The target is a MafI family immunity protein from Gammaproteobacteria, or possibly one domain of it. The site considered here comprises its N-terminal loop, the helix that follows, and a helical position further along the chain. The binder is a 123-residue nanobody (VHH). All structures and binding effects described here, however reasonable they look, are computed rather than measured.

Target sequence: MATVAGTKLKSLGETFNDRVSAEELNYALSYIDFGEEPLALEMLCDHICEHEIIITKNEYESICKLNSSLNNPLDKNVINHLKSLISS

Starting nanobody: DVQLVESGGGLVQPGGSLRLSCAASGRTFGTDLLGWFRQAPGKEREFIGAIELSDNSTYYALSEYGRFTISRDNSKNTLYLQMNSLRPEDTAVYYCAALREDYEKDLFIVAYWGQGTLVTVSS

A model of the two together, with the target as the first chain:
Amino acid sequence: MATVAGTKLKSLGETFNDRVSAEELNYALSYIDFGEEPLALEMLCDHICEHEIIITKNEYESICKLNSSLNNPLDKNVINHLKSLISS
Amino acid sequence: DVQLVESGGGLVQPGGSLRLSCAASGRTFGTDLLGWFRQAPGKEREFIGAIELSDNSTYYALSEYGRFTISRDNSKNTLYLQMNSLRPEDTAVYYCAALREDYEKDLFIVAYWGQGTLVTVSS
């Protein structure tokens, strides 16, 4: 069953198709099908931070909205790291 | 006095394309998105995707992304669904819907349904 957070997280994840390996992206997003949207968000964001992937302001804002709607699974340090990865 | 009127359905051969339109009239107070659903004969209604009214962000629940594209013409208050590379399994009644997000339940809630437009994909 599709949730709001799951639907938005899948759509967000697909914007990273050219920056995140298909293997890692599919692995993280597969948790949505098991109702583990908070874990899926954590795994995606951990990968982004670990590999210093540049993100857009819109992508950062989408992550923050998802984080809030999922009861804040992301540590503050991860949020700050992601903010430092916004282009320009 | 909210109406959602779909158009553009019809008979198309496999591999063909169709663009569905949804004209929204009246006020859709309490709605955050416009979206598309489909219902094949004997099956449950299936969420395809939606577009946010505030910033035109698009979301797709159906795994047919890449073949289906949702867009909106704000000046005409019209929602579109572009369907390419159509297959017989895409045969369904396609519905436009006005949606809101229920953040407490993490669900999309349909506030208004259109009447539907039939798409038949057959050789």
């Amino acid at each position: 069953m599709a949730t709001v957070a799951g639907t938005k997280l899948k759509s967000l994840g697909e914007t990273f198709n050219d920056r995140v390996s298909a293997e890692e992206l599919n692995y993280a997003l597969s948790y949505i099908d098991f109702g583990e949207e908070p874990l899926a968000l954590e795994m995606l964001c951990d990968h982004i931070c670990e590999h210093e992937i540049i993100i857009t302001k819109n992508e950062y804002e989408s992550i923050c909205k998802l984080n809030s709607s999922l009861n804040n699974p992301l540590d503050k340090n991860v949020i700050n790291h992601l903010k430092s990865l916004i282009s320009s | 006095d909210v109406q959602l009127v779909e158009s553009g359905g019809g008979l198309v051969q496999p591999g063909g394309s169709l663009r569905l339109s949804c004209a929204a009239s009246g006020r859709t107070f309490g709605t955050d998105l416009l979206g598309w659903f489909r219902q094949a004969p004997g099956k449950e209604r299936e969420f395809i995707g939606a577009i946010e009214l505030s910033d035109n962000s698009t979301y797709y629940a159906l795994s047919e992304y890449g073949r289906f594209t949702i867009s909106r013409d704000n000046s005409k208050n019209t929602l579109y669904l572009q369907m390419n590379s159509l297959r017989p399994e895409d045969t369904a009644v396609y519905y436009c819907a006005a949606l809101r997000e229920d953040y407490e339940k993490d669900l999309f809630i349909v506030a208004y349904w259109g009447q539907g437009t039939l798409v038949t994909v057959s050789s």

Residues are numbered sequentially along each chain, not by an antibody scheme. Every mutation is in the nanobody, and each variant is made from and compared with the working design, meaning the best one so far.

The mutation F108->Y in CDR3 is probably indistinguishable from the working design in predicted binding. It adds a hydroxyl to the aromatic ring, but neither the starting nanobody nor the variant can be placed reliably on the target, so there are no contacts to compare. F108 stays.

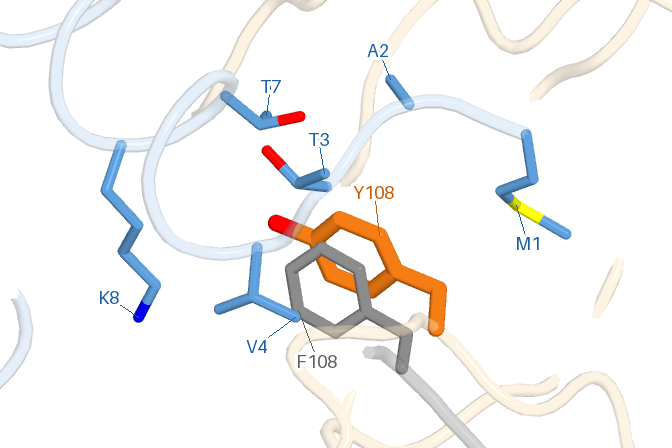
Close-up of F108->Y, with the old side chain in gray, the new one in orange, and target residues M1, A2, T3, V4, T7 and K8 in blue. The close-ups each come from a single predicted structure, whose polar contacts are dashed; some don't hold up in repeat predictions, and the text doesn't count them.

Comparing L107->I in CDR3 with the working design gives a tie in computed binding. The two hydrophobic side chains are the same size and differ in where they branch. Neither yields a well-defined complex, and L107 is retained.

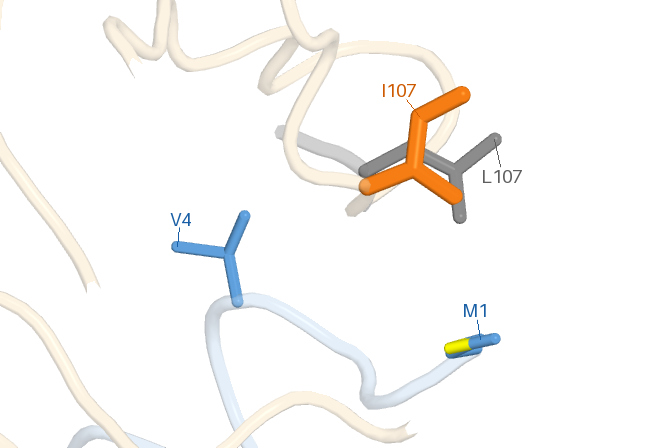
L107->I beside target residues M1 and V4.

It would seem that Y59->R in CDR2 leaves predicted affinity lower. A flexible, positively charged side chain replaces an aromatic one. The binding arrangement is uncertain both before and after, so contacts cannot explain the decline. The mutation is dropped.

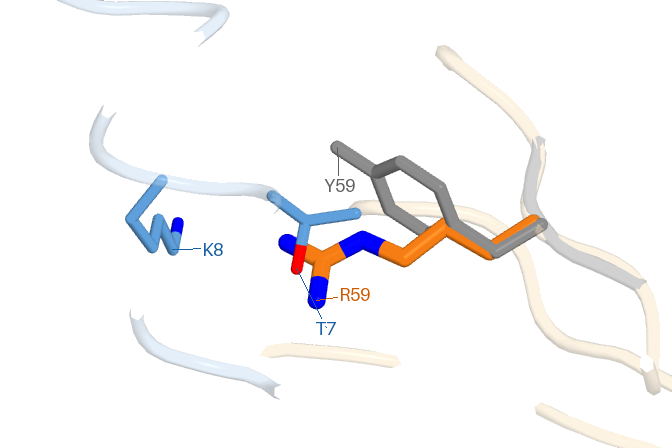
Y59->R with target residues T7 and K8, the old binder superimposed on the new pose.

The F108->W substitution is predicted to enhance affinity for the target. The nanobody now takes up a defined position, with W108 lying against target M1, V4, T7 and K8, where the terminal loop meets the helix. The larger indole plausibly spans the nonpolar parts of these residues better than phenylalanine or tyrosine can. This variant becomes the working design.

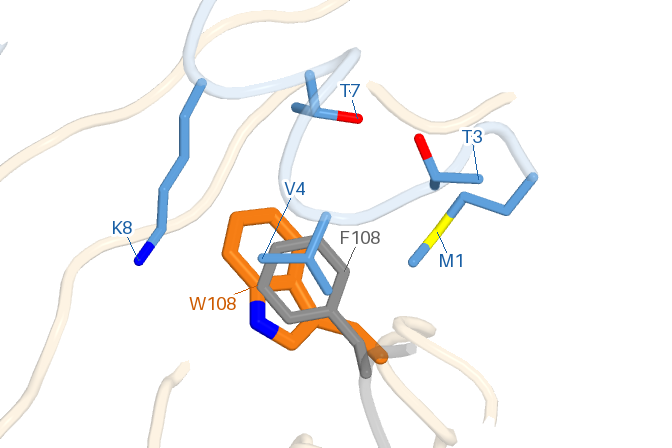
F108->W with target residues M1, T3, V4, T7 and K8.

Against the working design, the CDR2 pair D55->Y and Y59->H likely loses heavily on modelled binding. Beforehand, D55 just grazes target K65, while Y59 rests against target K8 and S11. The variant has no dependable placement. Removing a negative charge near a lysine or shrinking the ring at 59 could each be costly, but their effects cannot be separated. Neither is kept.

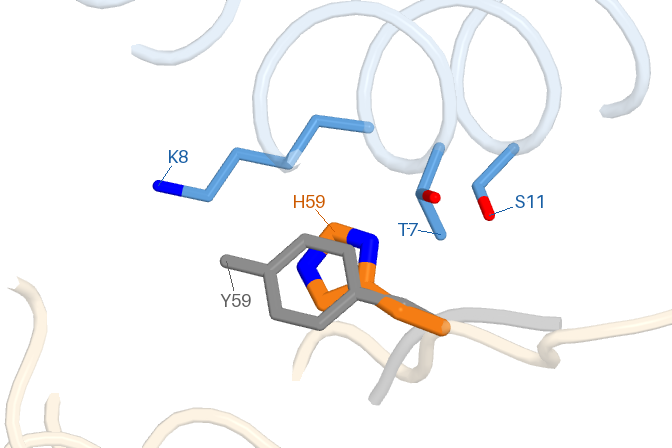
Y59->H with target residues T7, K8 and S11.

Combining Y59->S with L107->G gives a variant predicted to bind much more loosely than the working design. Serine removes the ring that meets target K8 and S11. Glycine removes a side chain at a position in light contact with target M1 through V4, and may make CDR3 more flexible. The complex is no longer well defined, for which either mutation could be responsible, and both are discarded.

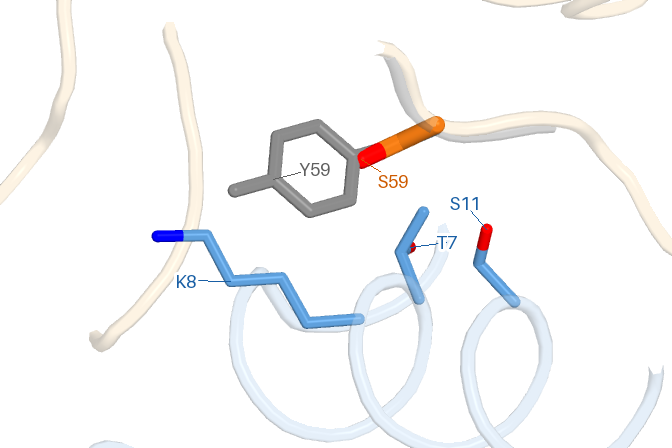
Y59->S with target residues T7, K8 and S11, the variant superimposed on the earlier design's pose.

For E101->I with L107->T versus the working design, the predicted advantage goes to the working design. Both positions are in CDR3, where E101 sits against target V4 and L107 brushes the target's N-terminal residues. Although isoleucine might seem a natural partner for valine, the double mutant finds no convincing position on the target. The cost cannot be assigned to either change, and neither is carried forward.

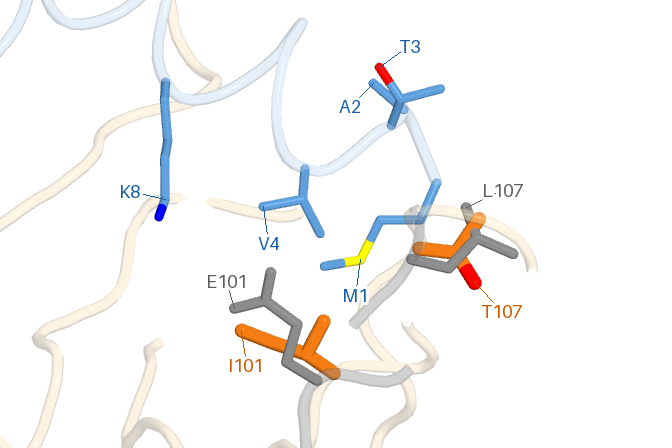
L107->T and E101->I with target residues M1, A2, T3, V4 and K8.

It would seem that D106->T in CDR3 leaves computed affinity far lower. D106 lies against target V4, pairs with it through a backbone-to-backbone hydrogen bond, and also hydrogen-bonds to the backbone of target A5. With threonine, no reliable complex emerges. A side chain that branches next to the backbone may interfere with this close approach of the two chains. D106 stays.

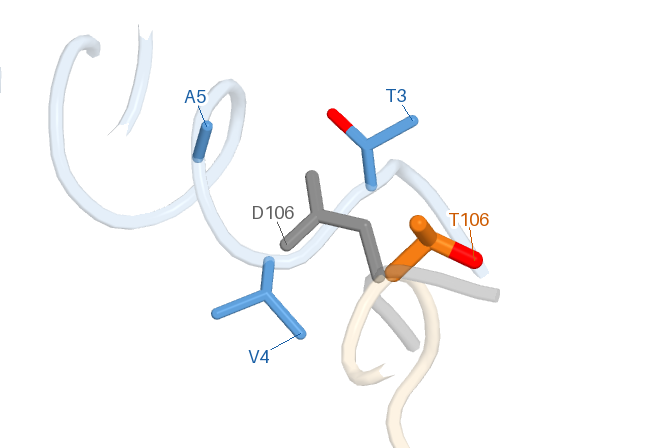
D106->T beside target residues T3, V4 and A5.

The W108->M substitution sharply reduces predicted affinity. Tryptophan covers target M1, V4, T7 and K8, whereas the methionine variant has no settled orientation. Methionine is hydrophobic but narrow and flexible, which suggests that this patch calls for a broad, rigid surface. W108 is retained.

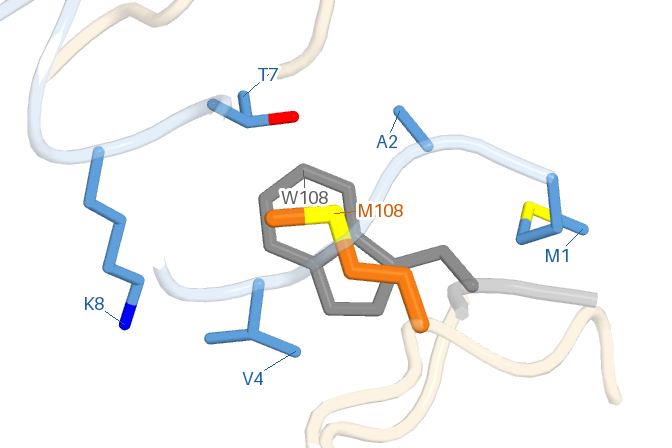
W108->M with target residues M1, A2, V4, T7 and K8.

Against the working design, D106->I likely loses on predicted binding by a wide margin. The arrangement in which D106 hydrogen-bonds to target V4 and A5 gives way to an uncertain one. Isoleucine shares threonine's β-branching but lacks its hydroxyl, so the two results are consistent with a problem of shape near the backbone. The variant is set aside.

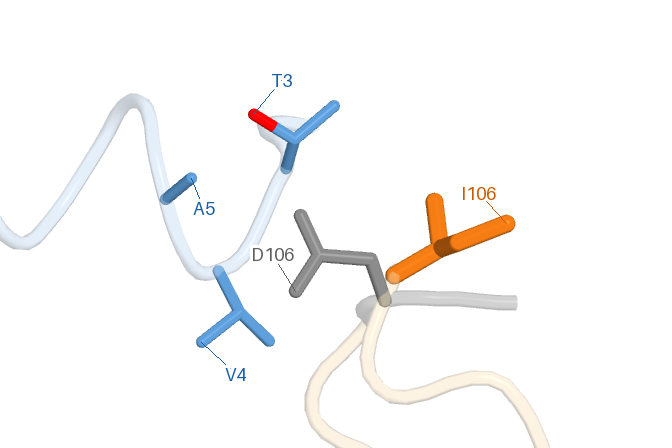
D106->I beside target residues T3, V4 and A5.

Together, L33->Y in CDR1 and T58->P in CDR2 are predicted to give tighter binding than the working design. L33 has no consistent target contact, but Y33 reaches target K8 with a hydrogen bond. T58 only skims target S11, whereas P58 makes a backbone hydrogen bond to it. Elsewhere, nanobody W108 gains a hydrogen bond to target T7, and nanobody E52 loses its salt bridge with target K8. Tyrosine's reach and proline's rigidity may both help, though neither is tested alone. Both mutations enter the working design.

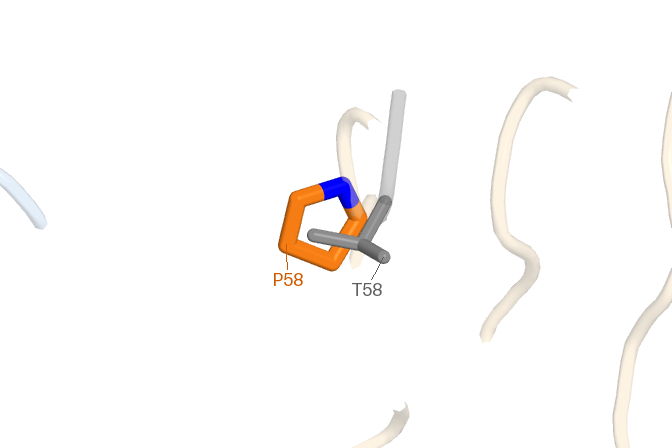
Close-up of T58->P, with no target residue near enough to be drawn.

Setting Y59->K against the working design gives the latter the advantage in modelled binding. The ring's packing against target K8 and S11 is replaced by a backbone hydrogen bond to S11, and nanobody Y60 comes into contact with K8. These gains apparently do not make up for the ring, and a positive charge near the target lysine may add to the cost. Y59 stays.

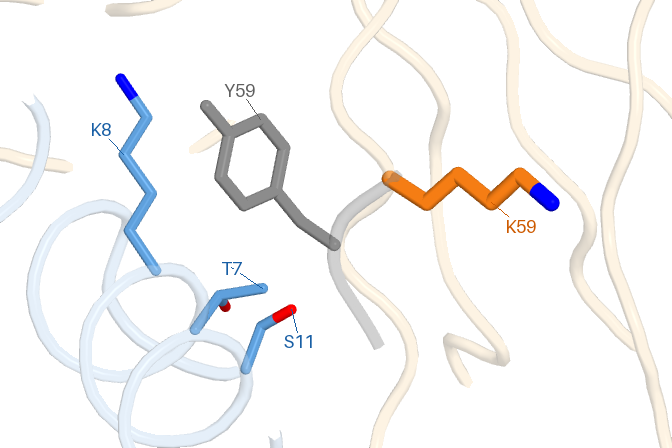
Y59->K with target residues T7, K8 and S11.

It would seem that D106->H leaves predicted affinity far higher. Histidine, which is not β-branched, preserves the backbone pairing with target V4 while giving up the packing on that residue and the hydrogen bond to target A5. The gains appear in CDR2, where E52 forms salt bridges with target K8 and K65, and D55 forms one with K65. Meanwhile, nanobody E101 loses its bridge to K8. The benefit may therefore be indirect, arising from a better alignment of acidic residues with the target's lysines. H106 is carried forward.

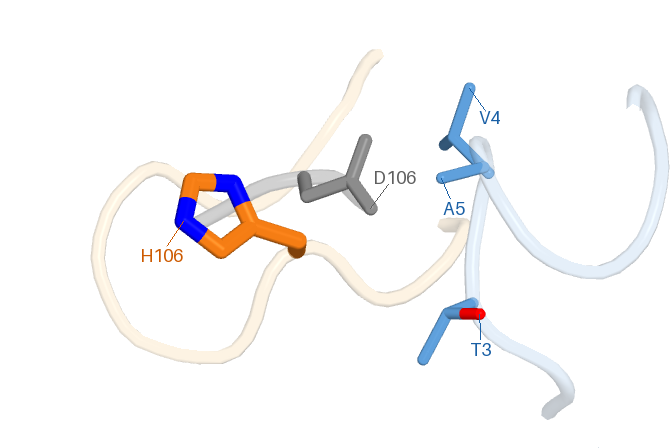
D106->H beside target residues T3, V4 and A5.

The double substitution Y59->F and L107->P greatly reduces computed affinity. In the working design, Y59 contacts target K8 and S11, and L107 now rests on target T3. The variant cannot be positioned with confidence. Proline could distort the backbone between H106 and W108, both of which pair with the target's main chain, but the missing hydroxyl at 59 may also contribute. Neither change is kept.

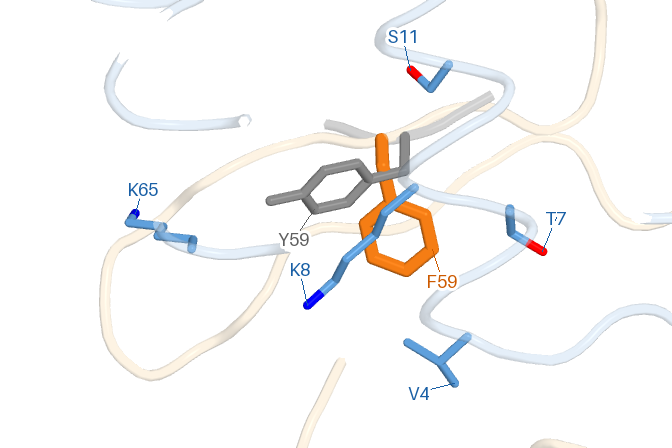
Y59->F with target residues V4, T7, K8, S11 and K65.

Against the working design, Y59->P likely loses on predicted binding. Proline gives up the contact with target K8 and scarcely reaches target S11. Nanobody Y60 loses its backbone hydrogen bond to S11, and W108 its packing against target A2. A new hydrogen bond from nanobody S57 to target K65 and contact between Y60 and target K8 seem insufficient compensation. Y59 is retained.

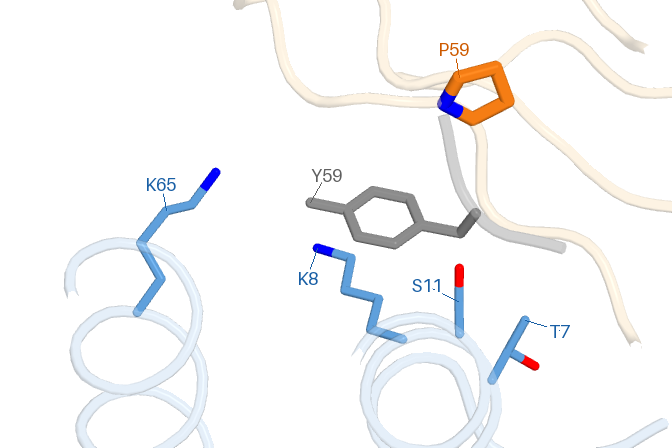
Y59->P with target residues T7, K8, S11 and K65.

The pair P58->L and H106->Q is expected to give much looser binding than the working design. Little changes locally, as position 58 touches target S11 only lightly in both, and Q106 keeps the backbone bond to target V4. Further away, nanobody Y33 stops packing against target K8 and E52 loses its bridges to target K8 and K65, while E101 regains its bridge to K8. This partly reverses the rearrangement seen with H106, although either mutation could be the cause. Both are dropped.

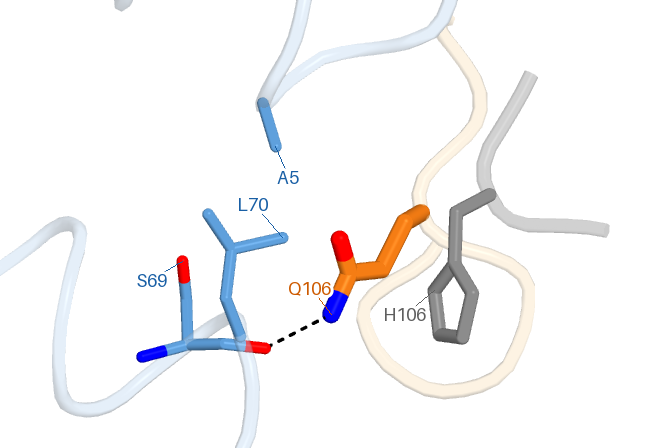
H106->Q with target residues A5, S69 and L70.

For W108->I versus the working design, a large predicted advantage lies with the working design. By this stage W108 packs against target M1, A2, V4 and T7, pairs with the backbone of A2, and hydrogen-bonds to T7 and the backbone of target T3. Isoleucine has neither the broad ring nor a side-chain hydrogen-bond donor, which may be why no clear binding mode remains. W108 stays.

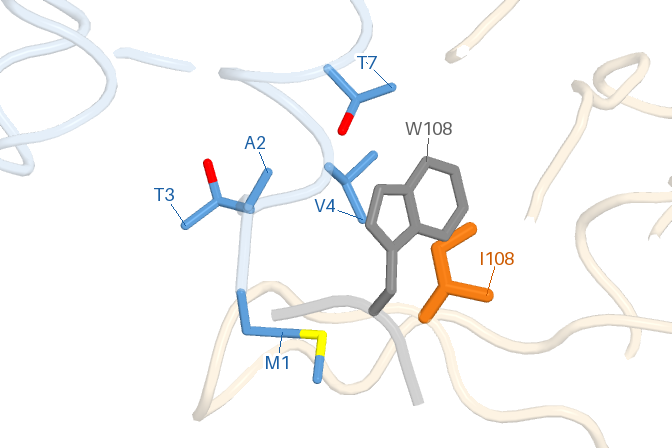
W108->I with target residues M1, A2, T3, V4 and T7.

It would seem that W108->F, which restores the starting residue, leaves modelled affinity much lower. Phenylalanine lies against target M1, T3, V4 and T7 and keeps the backbone pairing with target A2. However, the hydrogen bonds to T3 and T7 disappear, as does the salt bridge from nanobody E52 to target K65. An aromatic ring alone appears insufficient, pointing to the indole's size and NH group. The reversion is not kept.

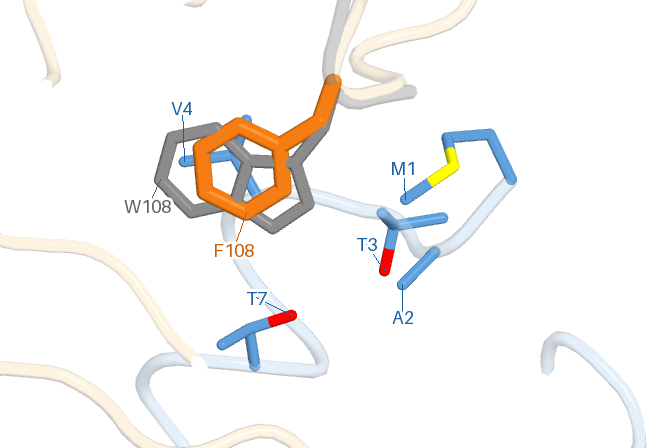
W108->F with target residues M1, A2, T3, V4 and T7.

The Y59->F substitution, made alone, reduces predicted affinity. The ring now packs against target T7 and K8 instead of K8 and S11, and nanobody Y33 gains contact with target V4. Because only the hydroxyl is removed, that group may help hold the ring toward S11, although no hydrogen bond from it is identified. Y59 is retained.

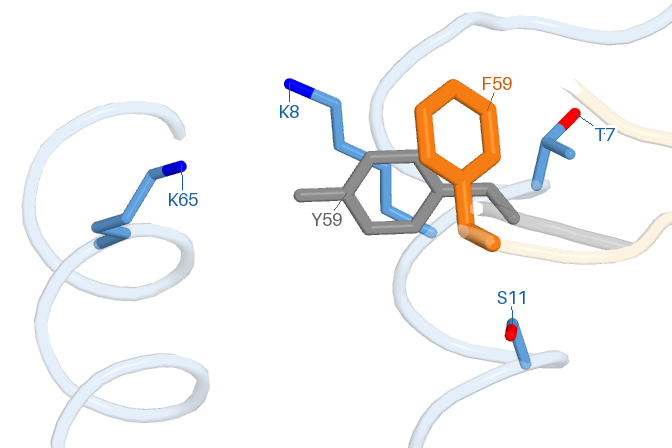
Y59->F with target residues T7, K8, S11 and K65.

The best design overall carries L33->Y, T58->P, D106->H and F108->W. It is predicted to bind far better than the starting nanobody, and its interface is modelled with moderate confidence.

Final nanobody: DVQLVESGGGLVQPGGSLRLSCAASGRTFGTDYLGWFRQAPGKEREFIGAIELSDNSPYYALSEYGRFTISRDNSKNTLYLQMNSLRPEDTAVYYCAALREDYEKHLWIVAYWGQGTLVTVSS

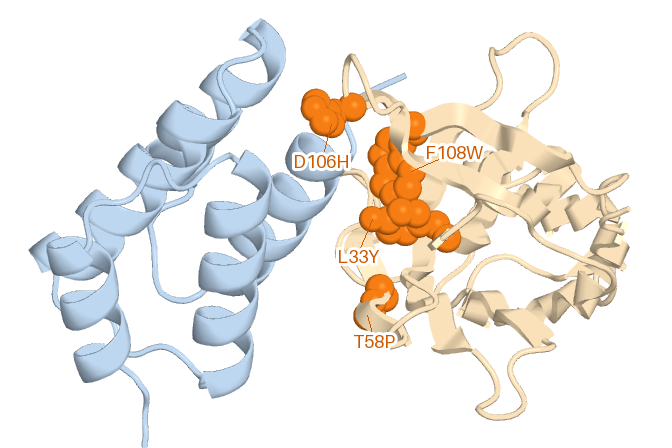
The whole final complex, with the target in pale blue, the nanobody in pale orange, and side chains that differ from the start as orange spheres.

The predictions favor a binder whose CDR3 pairs with the target's N-terminal backbone, position 106 with target V4 and position 108 with target A2. Tryptophan is preferred at 108, where it combines broad packing with hydrogen bonding, and histidine is the best residue tried at 106. Around them, nanobody L107 rests on target T3, E101 on target V4, and framework F37 and F47 on target M1.

At the helical part of the site, the predictions favor acidic residues and tyrosines. Nanobody E52 bridges target K8 and K65, D55 also bridges K65, and Y33, introduced together with P58, hydrogen-bonds to K8. Position 59 does best as tyrosine, hydroxyl included, lying against target K8 and S11 beside the backbone bond from nanobody Y60 to S11. The changes to avoid are smaller side chains at 108, β-branched ones at 106, and basic residues, proline or even phenylalanine at 59. Glycine, threonine and proline at 107 also warrant caution, although each was tried only alongside another mutation.